# Mutating a nanobody against an HTH cro/C1-type domain-containing protein

The target is an HTH cro/C1-type domain-containing protein, possibly just one domain of it.

Target sequence: MNHTELKALRRFFFLDIVDAANLIAGVSARTWQRYEKGTVTIHKDVVEKINKLKQERKEILKKLSAGEVVNINVTAERNEQELTKILISSVSAELIAKS

Starting nanobody, numbered sequentially: QVQLQESGGGLVQAGGSLRLSCAASGRTDGIYNMGWFRQAPGKEREFVTAIHWEYGYSNYADSVKGRFTISRDNAKNTAYLQMNSLKPEDTAVYYCAGLEIIGGPRRRRSVYWGQGTQVTVSS

Folding the sequences together gives this model.
């Protein structure tokens, strides 16, 4: 995953830089900006988390496209709950826009 | 079927405020998400904000975060967009849109659009 792909995916997920830094990587916004500029190598754990979010978003898209309600898992960690809410918003916007 | 009626657009000076409303009518029990997109002349339509209908959590485009606030009144099936600290670059046609999800055996997904309301911010 290169820095250009990272930026595109963050925007695709509806994440601003502060939320991406905090919710995905647990780093400062400045560190995340360096990832997107390509001046710092993206940590493996960040790449793995992005790939998991891509898969989660695909599942949300599949469910909502089929008319299945997606609920928040209230037993999940707070950051995971927030990420799922944001992914639902991203998928909902895609479904509206593609109509 | 759901129909969306927008109101509240107009002309305002930079730094001013406007409040948009989007009232949903018809068969509204499946509203899942509602919000606004906008389209400026010569640009593609872009996401502004949306709110999850049941749980009330919302998301904002970076360009409007901190200045715009979405809310909803589920009893009136109406979403509201409070637009503060308006800038000339906020000038666009604002479209209300809604995503309907009917779960269960008769699951269905539908999208509804308003006709749009012009917001013009003069400098």
């Amino acid at each position: 995953m290169n820095h250009t792909e990272l930026k595109a995916l963050r925007r695709f997920f509806f994440l601003d830089i502060v939320d991406a830094a905090n919710l995905i990587a647990g780093v400062s916004a400045r560190t995340w900006q360096r990832y997107e500029k390509g001046t710092v190598t993206i940590h493996k754990d960040v790449v793995e988390k992005i790939n998991k979010l891509k898969q989660e978003r695909k599942e949300i898209l599949k469910k909502l496209s089929a008319g299945e309600v997606v609920n928040i898992n209230v037993t999940a960690e707070r950051n995971e709950q927030e990420l799922t809410k944001i992914l639902i918003s991203s998928v909902s916007a895609e479904l509206i826009a593609k109509s | 079927q759901v129909q969306l009626q927008e109101s509240g657009g107009g002309l305002v000076q930079a730094g001013g405020s406007l409040r948009l409303s989007c009232a949903a009518s018809g068969r509204t029990d499946g509203i899942y998400n509602m919000g606004w997109f906008r389209q400026a002349p010569g640009k593609e339509r872009e996401f502004v904000t949306a709110i999850h209908w049941e749980y009330g959590y919302s998301n904002y485009a970076d360009s409007v975060k901190g200045r715009f606030t979405i809310s909803r009144d589920n009893a009136k099936n109406t979403a509201y967009l409070q637009m503060n600290s308006l800038k000339p670059e906020d000038t666009a046609v604002y479209y209300c849109a809604g995503l309907e999800i009917i779960g269960g055996p008769r699951r269905r997904r539908s999208v509804y659009w308003g006709q749009g309301t012009q917001v013009t911010v003069s400098s």

All structures and outcomes here come from computation, not from experiment.

## Design 1

Problem: In the starting nanobody, the first template, CDR1's Tyr32 touches target Leu64 and Ile88 and hydrogen-bonds to the Val70 backbone. CDR3's Leu99 touches target Ser92, Leu95 and Ile96. What follows from mutating tyrosine 32 to glycine and leucine 99 to lysine?

Solution: Predicted binding is greatly reduced, with no reliable binding position. Removing a ring and placing charge among nonpolar residues could each be responsible.

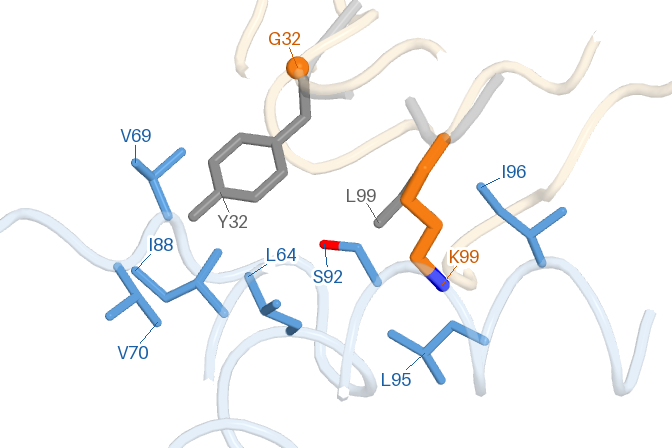
Tyrosine 32 to glycine and leucine 99 to lysine, overlaid on the template near target Leu64 and Ile96, with old side chains gray, new ones orange and target residues blue. Dashes in these pictures mark polar contacts in a single prediction; the text follows the consensus of the predictions, so the two can differ.

## Design 2

Problem: The binder's Arg107, in CDR3, lies against target Ala66 and Gly67 and forms a salt bridge with Glu68. How does arginine 107 to lysine fare alongside tyrosine 32 to arginine?

Solution: The pair is predicted to be very harmful, leaving the complex uncertain. Lysine keeps its position's charge, so suspicion falls more on arginine beside target Leu64 and Ile88, though neither mutation is isolated.

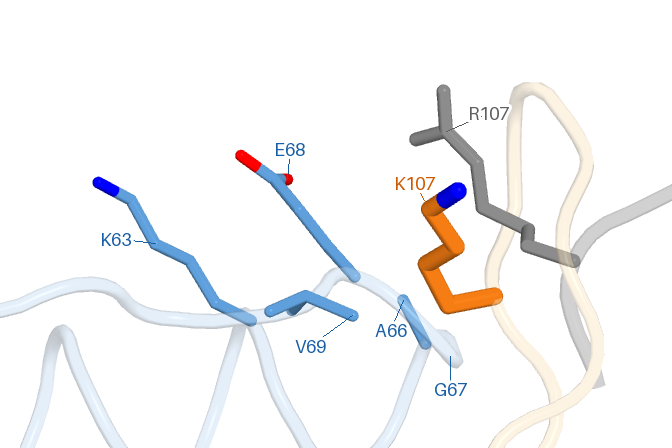
Arginine 107 to lysine, overlaid on the template near target Glu68.

## Design 3

Problem: The binder's Val111, in CDR3, contacts target Ile96 and Ser99. What does valine 111 to methionine do?

Solution: It is expected to hurt badly, and no dependable pose emerges. Both side chains are nonpolar, so methionine may simply be too long.

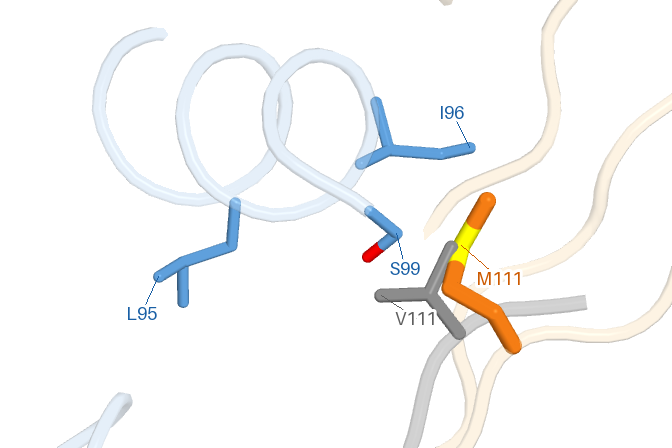
Valine 111 to methionine beside target Ile96 and Ser99.

## Design 4

Problem: The binder's Gly103, in CDR3, only grazes target Gly67 and Val69. What about glycine 103 to glutamate?

Solution: The modelled interface improves, and this becomes the template. Glu103 rests on target Val69 and hydrogen-bonds to its backbone, while binder Tyr32 also reaches Val69. The added hold on this target loop may explain the gain in this setting.

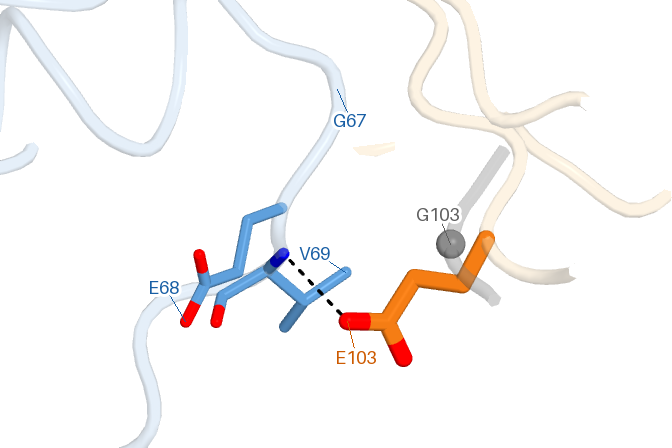
Glycine 103 to glutamate beside target Val69.

## Design 5

Problem: The binder's Tyr57, in CDR2, touches target Lys85. CDR3's Arg109 touches target Ser65 and Leu95 and hydrogen-bonds to the Ser65 backbone. How do tyrosine 57 to glutamine and arginine 109 to leucine fare?

Solution: This is a far poorer predicted binder, which cannot be placed with confidence. Losing either the aromatic surface or the long, positive side chain could account for it.

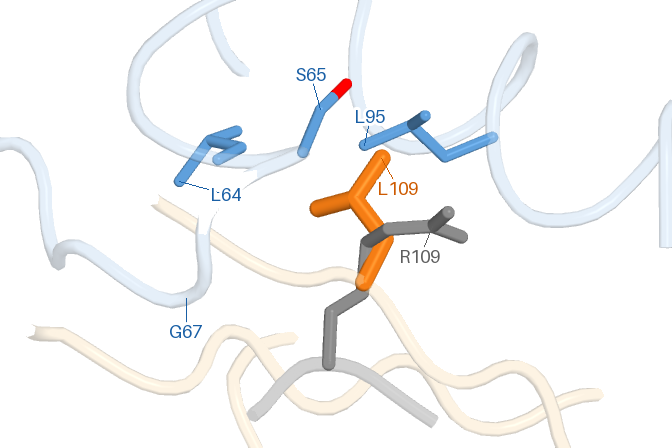
Arginine 109 to leucine, overlaid on the template near target Ser65 and Leu95.

## Design 6

Problem: The binder's Leu99 meets a target helix at Ser92, Leu95 and Ile96. What is the effect of leucine 99 to glycine?

Solution: The modelled interface deteriorates sharply, and the docking becomes unreliable. Lacking a side chain, glycine probably leaves a hollow over this largely nonpolar patch.

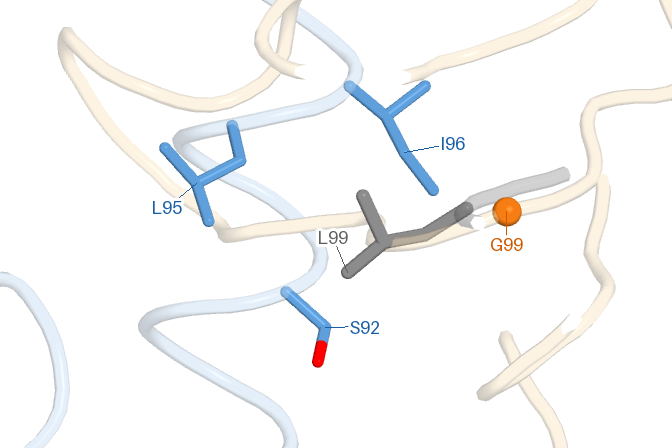
Leucine 99 to glycine beside target Ser92, Leu95 and Ile96.

## Design 7

Problem: The binder's Ile101, in CDR3, contacts target Leu64, Gly67 and Val69, while its Arg107 pairs with target Glu68. What comes of isoleucine 101 to leucine with arginine 107 to tyrosine?

Solution: Together they are expected to hurt severely, and no convincing complex results. Tyrosine cannot form the salt bridge, and leucine branches differently from isoleucine; either might matter.

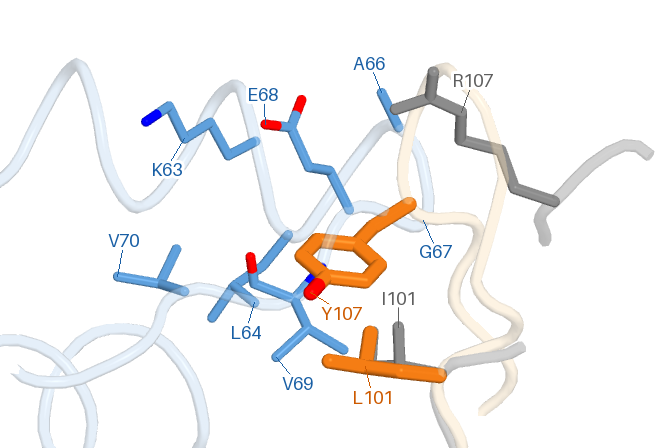
Isoleucine 101 to leucine and arginine 107 to tyrosine, overlaid on the template near target Leu64 and Glu68.

## Design 8

Problem: The binder's Leu99 sits against the target helix, whereas its Arg108 merely brushes target Gly67. What happens with leucine 99 to tryptophan and arginine 108 to serine?

Solution: Predicted binding is much reduced, with no trustworthy pose. Since Arg108 makes so little contact, crowding by tryptophan seems the likelier cause.

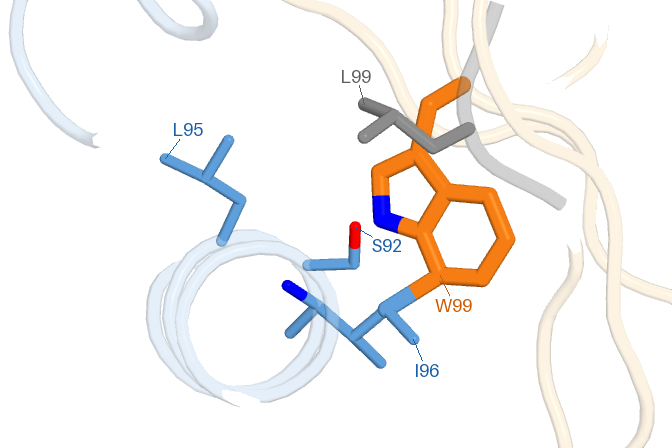
Leucine 99 to tryptophan beside target Leu95 and Ile96.

## Design 9

Problem: The binder's Tyr32 contacts target Leu64, Val69, Val70 and Ile88, and its Arg109 contacts target Ser65 and Leu95. How do tyrosine 32 to methionine and arginine 109 to threonine compare?

Solution: They are predicted to be very harmful, and the binder's placement is unclear. Methionine lacks tyrosine's ring and hydroxyl, and threonine lacks arginine's reach and charge, so both may contribute.

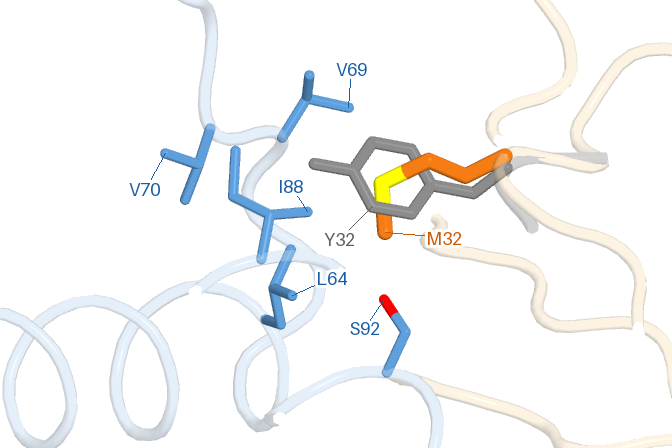
Tyrosine 32 to methionine, overlaid on the template near target Val70 and Ile88.

## Design 10

Problem: The binder's Ile101 lies against target Leu64, Gly67 and Val69. What does isoleucine 101 to arginine do?

Solution: It gives a far poorer predicted binder without a credible pose. A long, charged side chain probably suits these nonpolar neighbors badly.

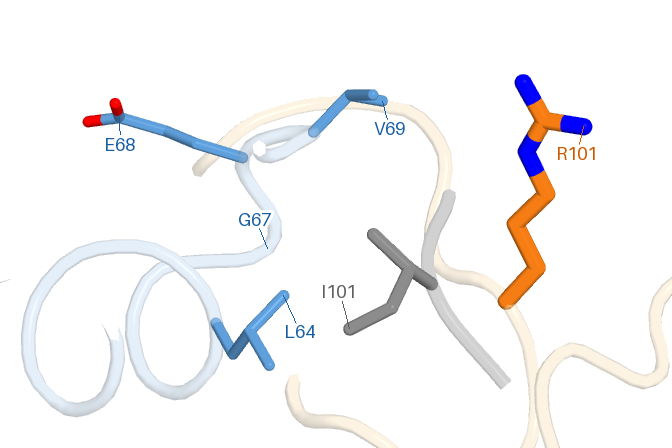
Isoleucine 101 to arginine beside target Leu64 and Val69.

## Design 11

Problem: The binder's Leu99 touches target Ser92, Leu95 and Ile96, and its Glu103 bonds to the backbone of target Val69. What follows from leucine 99 to histidine with glutamate 103 to lysine?

Solution: The modelled interface deteriorates greatly, and new contacts cannot be assigned. Histidine's polar ring may substitute poorly for leucine, and lysine cannot accept a hydrogen bond as glutamate does. Their separate effects are unknown.

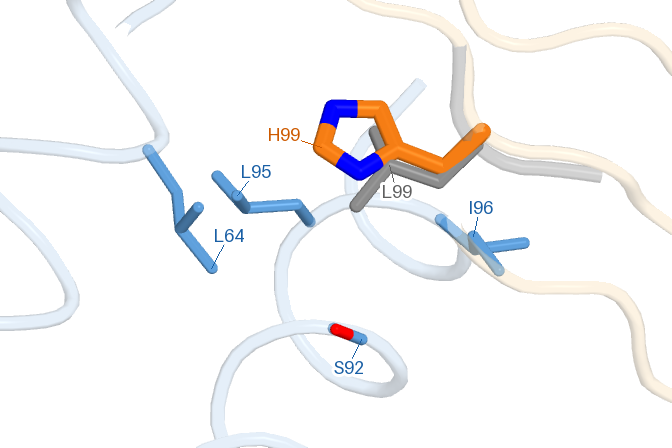
Leucine 99 to histidine, overlaid on the template near target Leu95 and Ile96.

## Design 12

Problem: The binder's Asn33, in CDR1, touches target Ser92, while CDR3's Arg106 makes no consistent contact. How do asparagine 33 to phenylalanine and arginine 106 to glutamate fare?

Solution: Predicted binding is improved, and both mutations enter the template. Phe33 spans target Ile88, Ser89 and Ser92, Glu106 finds no regular partner, and binder Tyr55 loses contact with target Ile72. Broader coverage of the helix is a plausible cause, though the charge reversal may contribute.

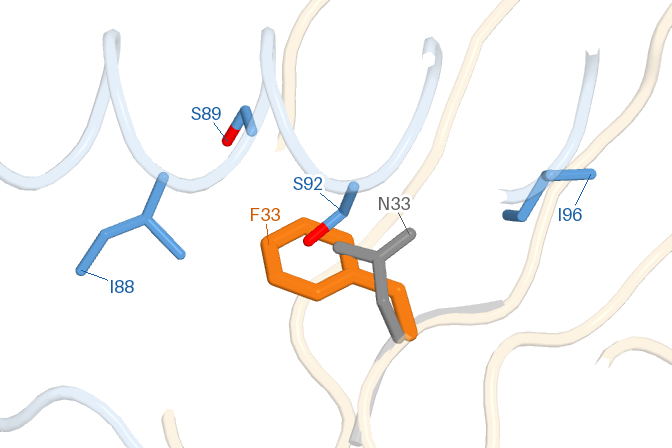
Asparagine 33 to phenylalanine beside target Ile88, Ser89 and Ser92.

## Design 13

Problem: The binder's Tyr32 still touches target Leu64, Val69 and Ile88 and bonds to the Val70 backbone. What does tyrosine 32 to leucine do alone?

Solution: It is expected to hurt greatly, leaving no well-defined complex. Nonpolar character alone seems insufficient: the ring, the hydroxyl or both probably matter.

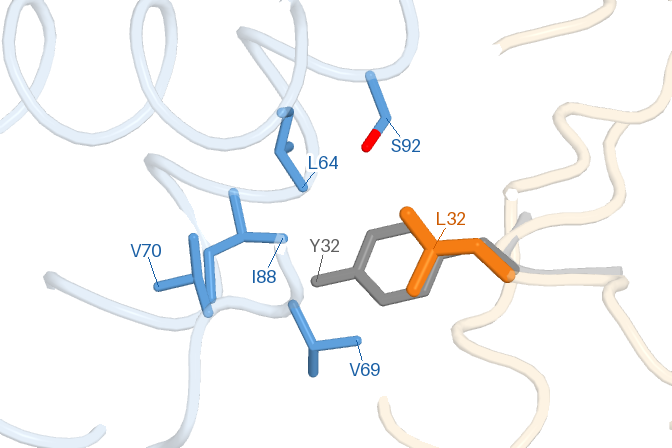
Tyrosine 32 to leucine beside target Leu64, Val70 and Ile88.

## Design 14

Problem: The binder's Tyr55, in CDR2, now lacks a lasting contact. Its Arg109 touches target Ser65 and Leu95 and bonds to the Ser65 backbone. What about tyrosine 55 to aspartate with arginine 109 to lysine?

Solution: The pair is predicted to be helpful and joins the template. Lys109 keeps the packing without the hydrogen bond. Asp55 just reaches target Lys85, which binder His52 now touches and hydrogen-bonds at the backbone. Binder Phe33 trades target Ile88 for Ile96, while binder Phe37 and Asn59 lose target Ala97 and Phe14, respectively. Charge attraction to Lys85 and the new His52 bond may explain the gain, but neither mutation can be credited alone.

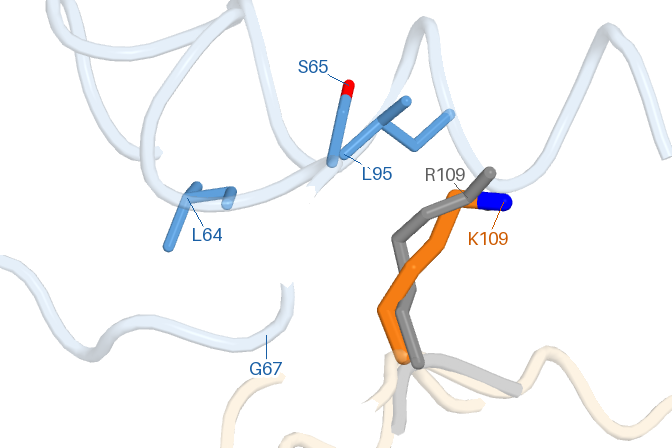
Arginine 109 to lysine beside target Ser65 and Leu95.

## Design 15

Problem: The binder's Tyr32 retains its contacts, and its Phe33 covers target Ser89, Ser92, Ala93 and Ile96. What comes of tyrosine 32 to threonine with phenylalanine 33 to leucine?

Solution: Predicted binding is sharply reduced. Thr32 has no stable contact, and Leu33 reaches only target Ser92. Binder His52 loses its bond to target Lys85, although binder Phe37 regains target Ala97. The smaller side chains probably leave CDR1 underpacked.

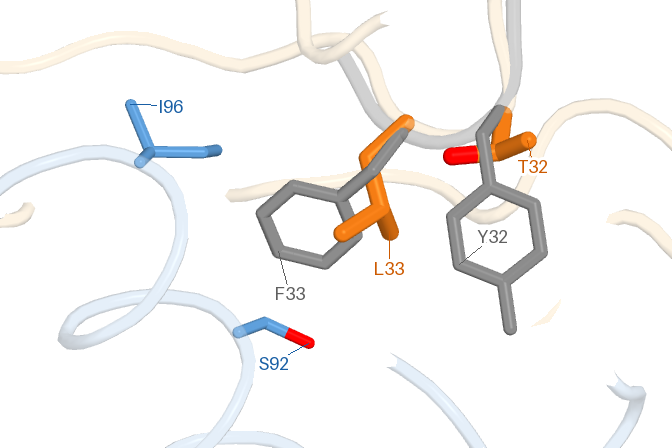
Tyrosine 32 to threonine and phenylalanine 33 to leucine near target Ser92 and Ile96, with the template overlaid on the new pose.

## Design 16

Problem: The binder's Glu103 rests on target Val69 and bonds to its backbone. What does reverting glutamate 103 to glycine do?

Solution: Predicted binding is essentially unchanged, and the template keeps Glu103. Gly103 only skims target Gly67, so the contacts do not explain the tie. Perhaps the later mutations make the bond dispensable.

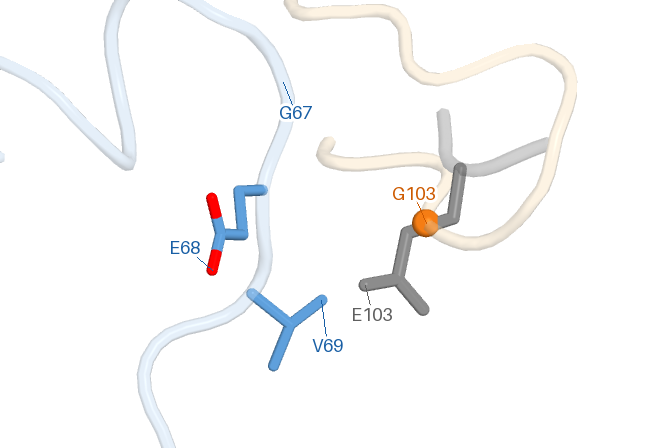
Glutamate 103 to glycine beside target Gly67 and Val69.

## What the target wants

Design 14 is the best overall, a far better predicted binder than the start. It carries asparagine 33 to phenylalanine, tyrosine 55 to aspartate, glycine 103 to glutamate, arginine 106 to glutamate and arginine 109 to lysine.

Final sequence: QVQLQESGGGLVQAGGSLRLSCAASGRTDGIYFMGWFRQAPGKEREFVTAIHWEDGYSNYADSVKGRFTISRDNAKNTAYLQMNSLKPEDTAVYYCAGLEIIEGPERRKSVYWGQGTQVTVSS

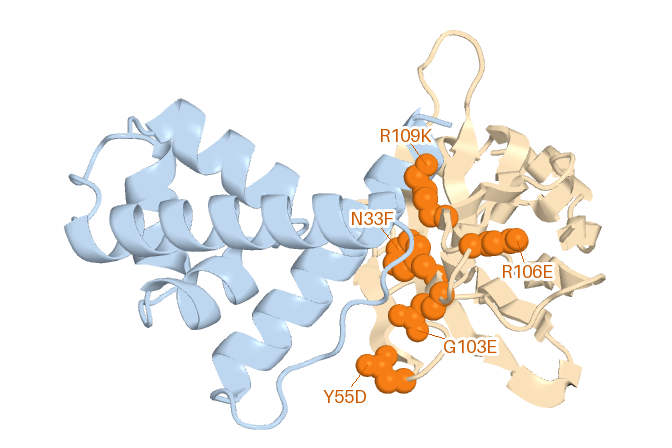
The final complex, with the target pale blue, the binder pale orange and mutated side chains as orange spheres.

The predictions favor aromatic residues in CDR1: Tyr32 against target Leu64, Val69 and Ile88, bonded to the Val70 backbone, and probably Phe33 along the target helix. In CDR3 they favor the aliphatic Leu99, Ile101 and Val111 over the nonpolar surface around target Leu64, Leu95 and Ile96. The binder's framework residues Phe37, Phe47 and Trp113 extend this packing but remain untested.

Polar contacts complete the modelled interface, on less direct evidence: binder His52 and Tyr57 at target Lys85, binder Arg107 at target Glu68, and a long, positive side chain at binder position 109. The binder's Glu103 appears optional in the final design.

The predictions argue against replacing the binder's Tyr32 with a nonaromatic residue, stripping the side chain from Leu99, putting a long, charged residue at 101 or lengthening Val111. Bulky or polar residues at 99 also look unfavorable, though they appear only alongside other mutations.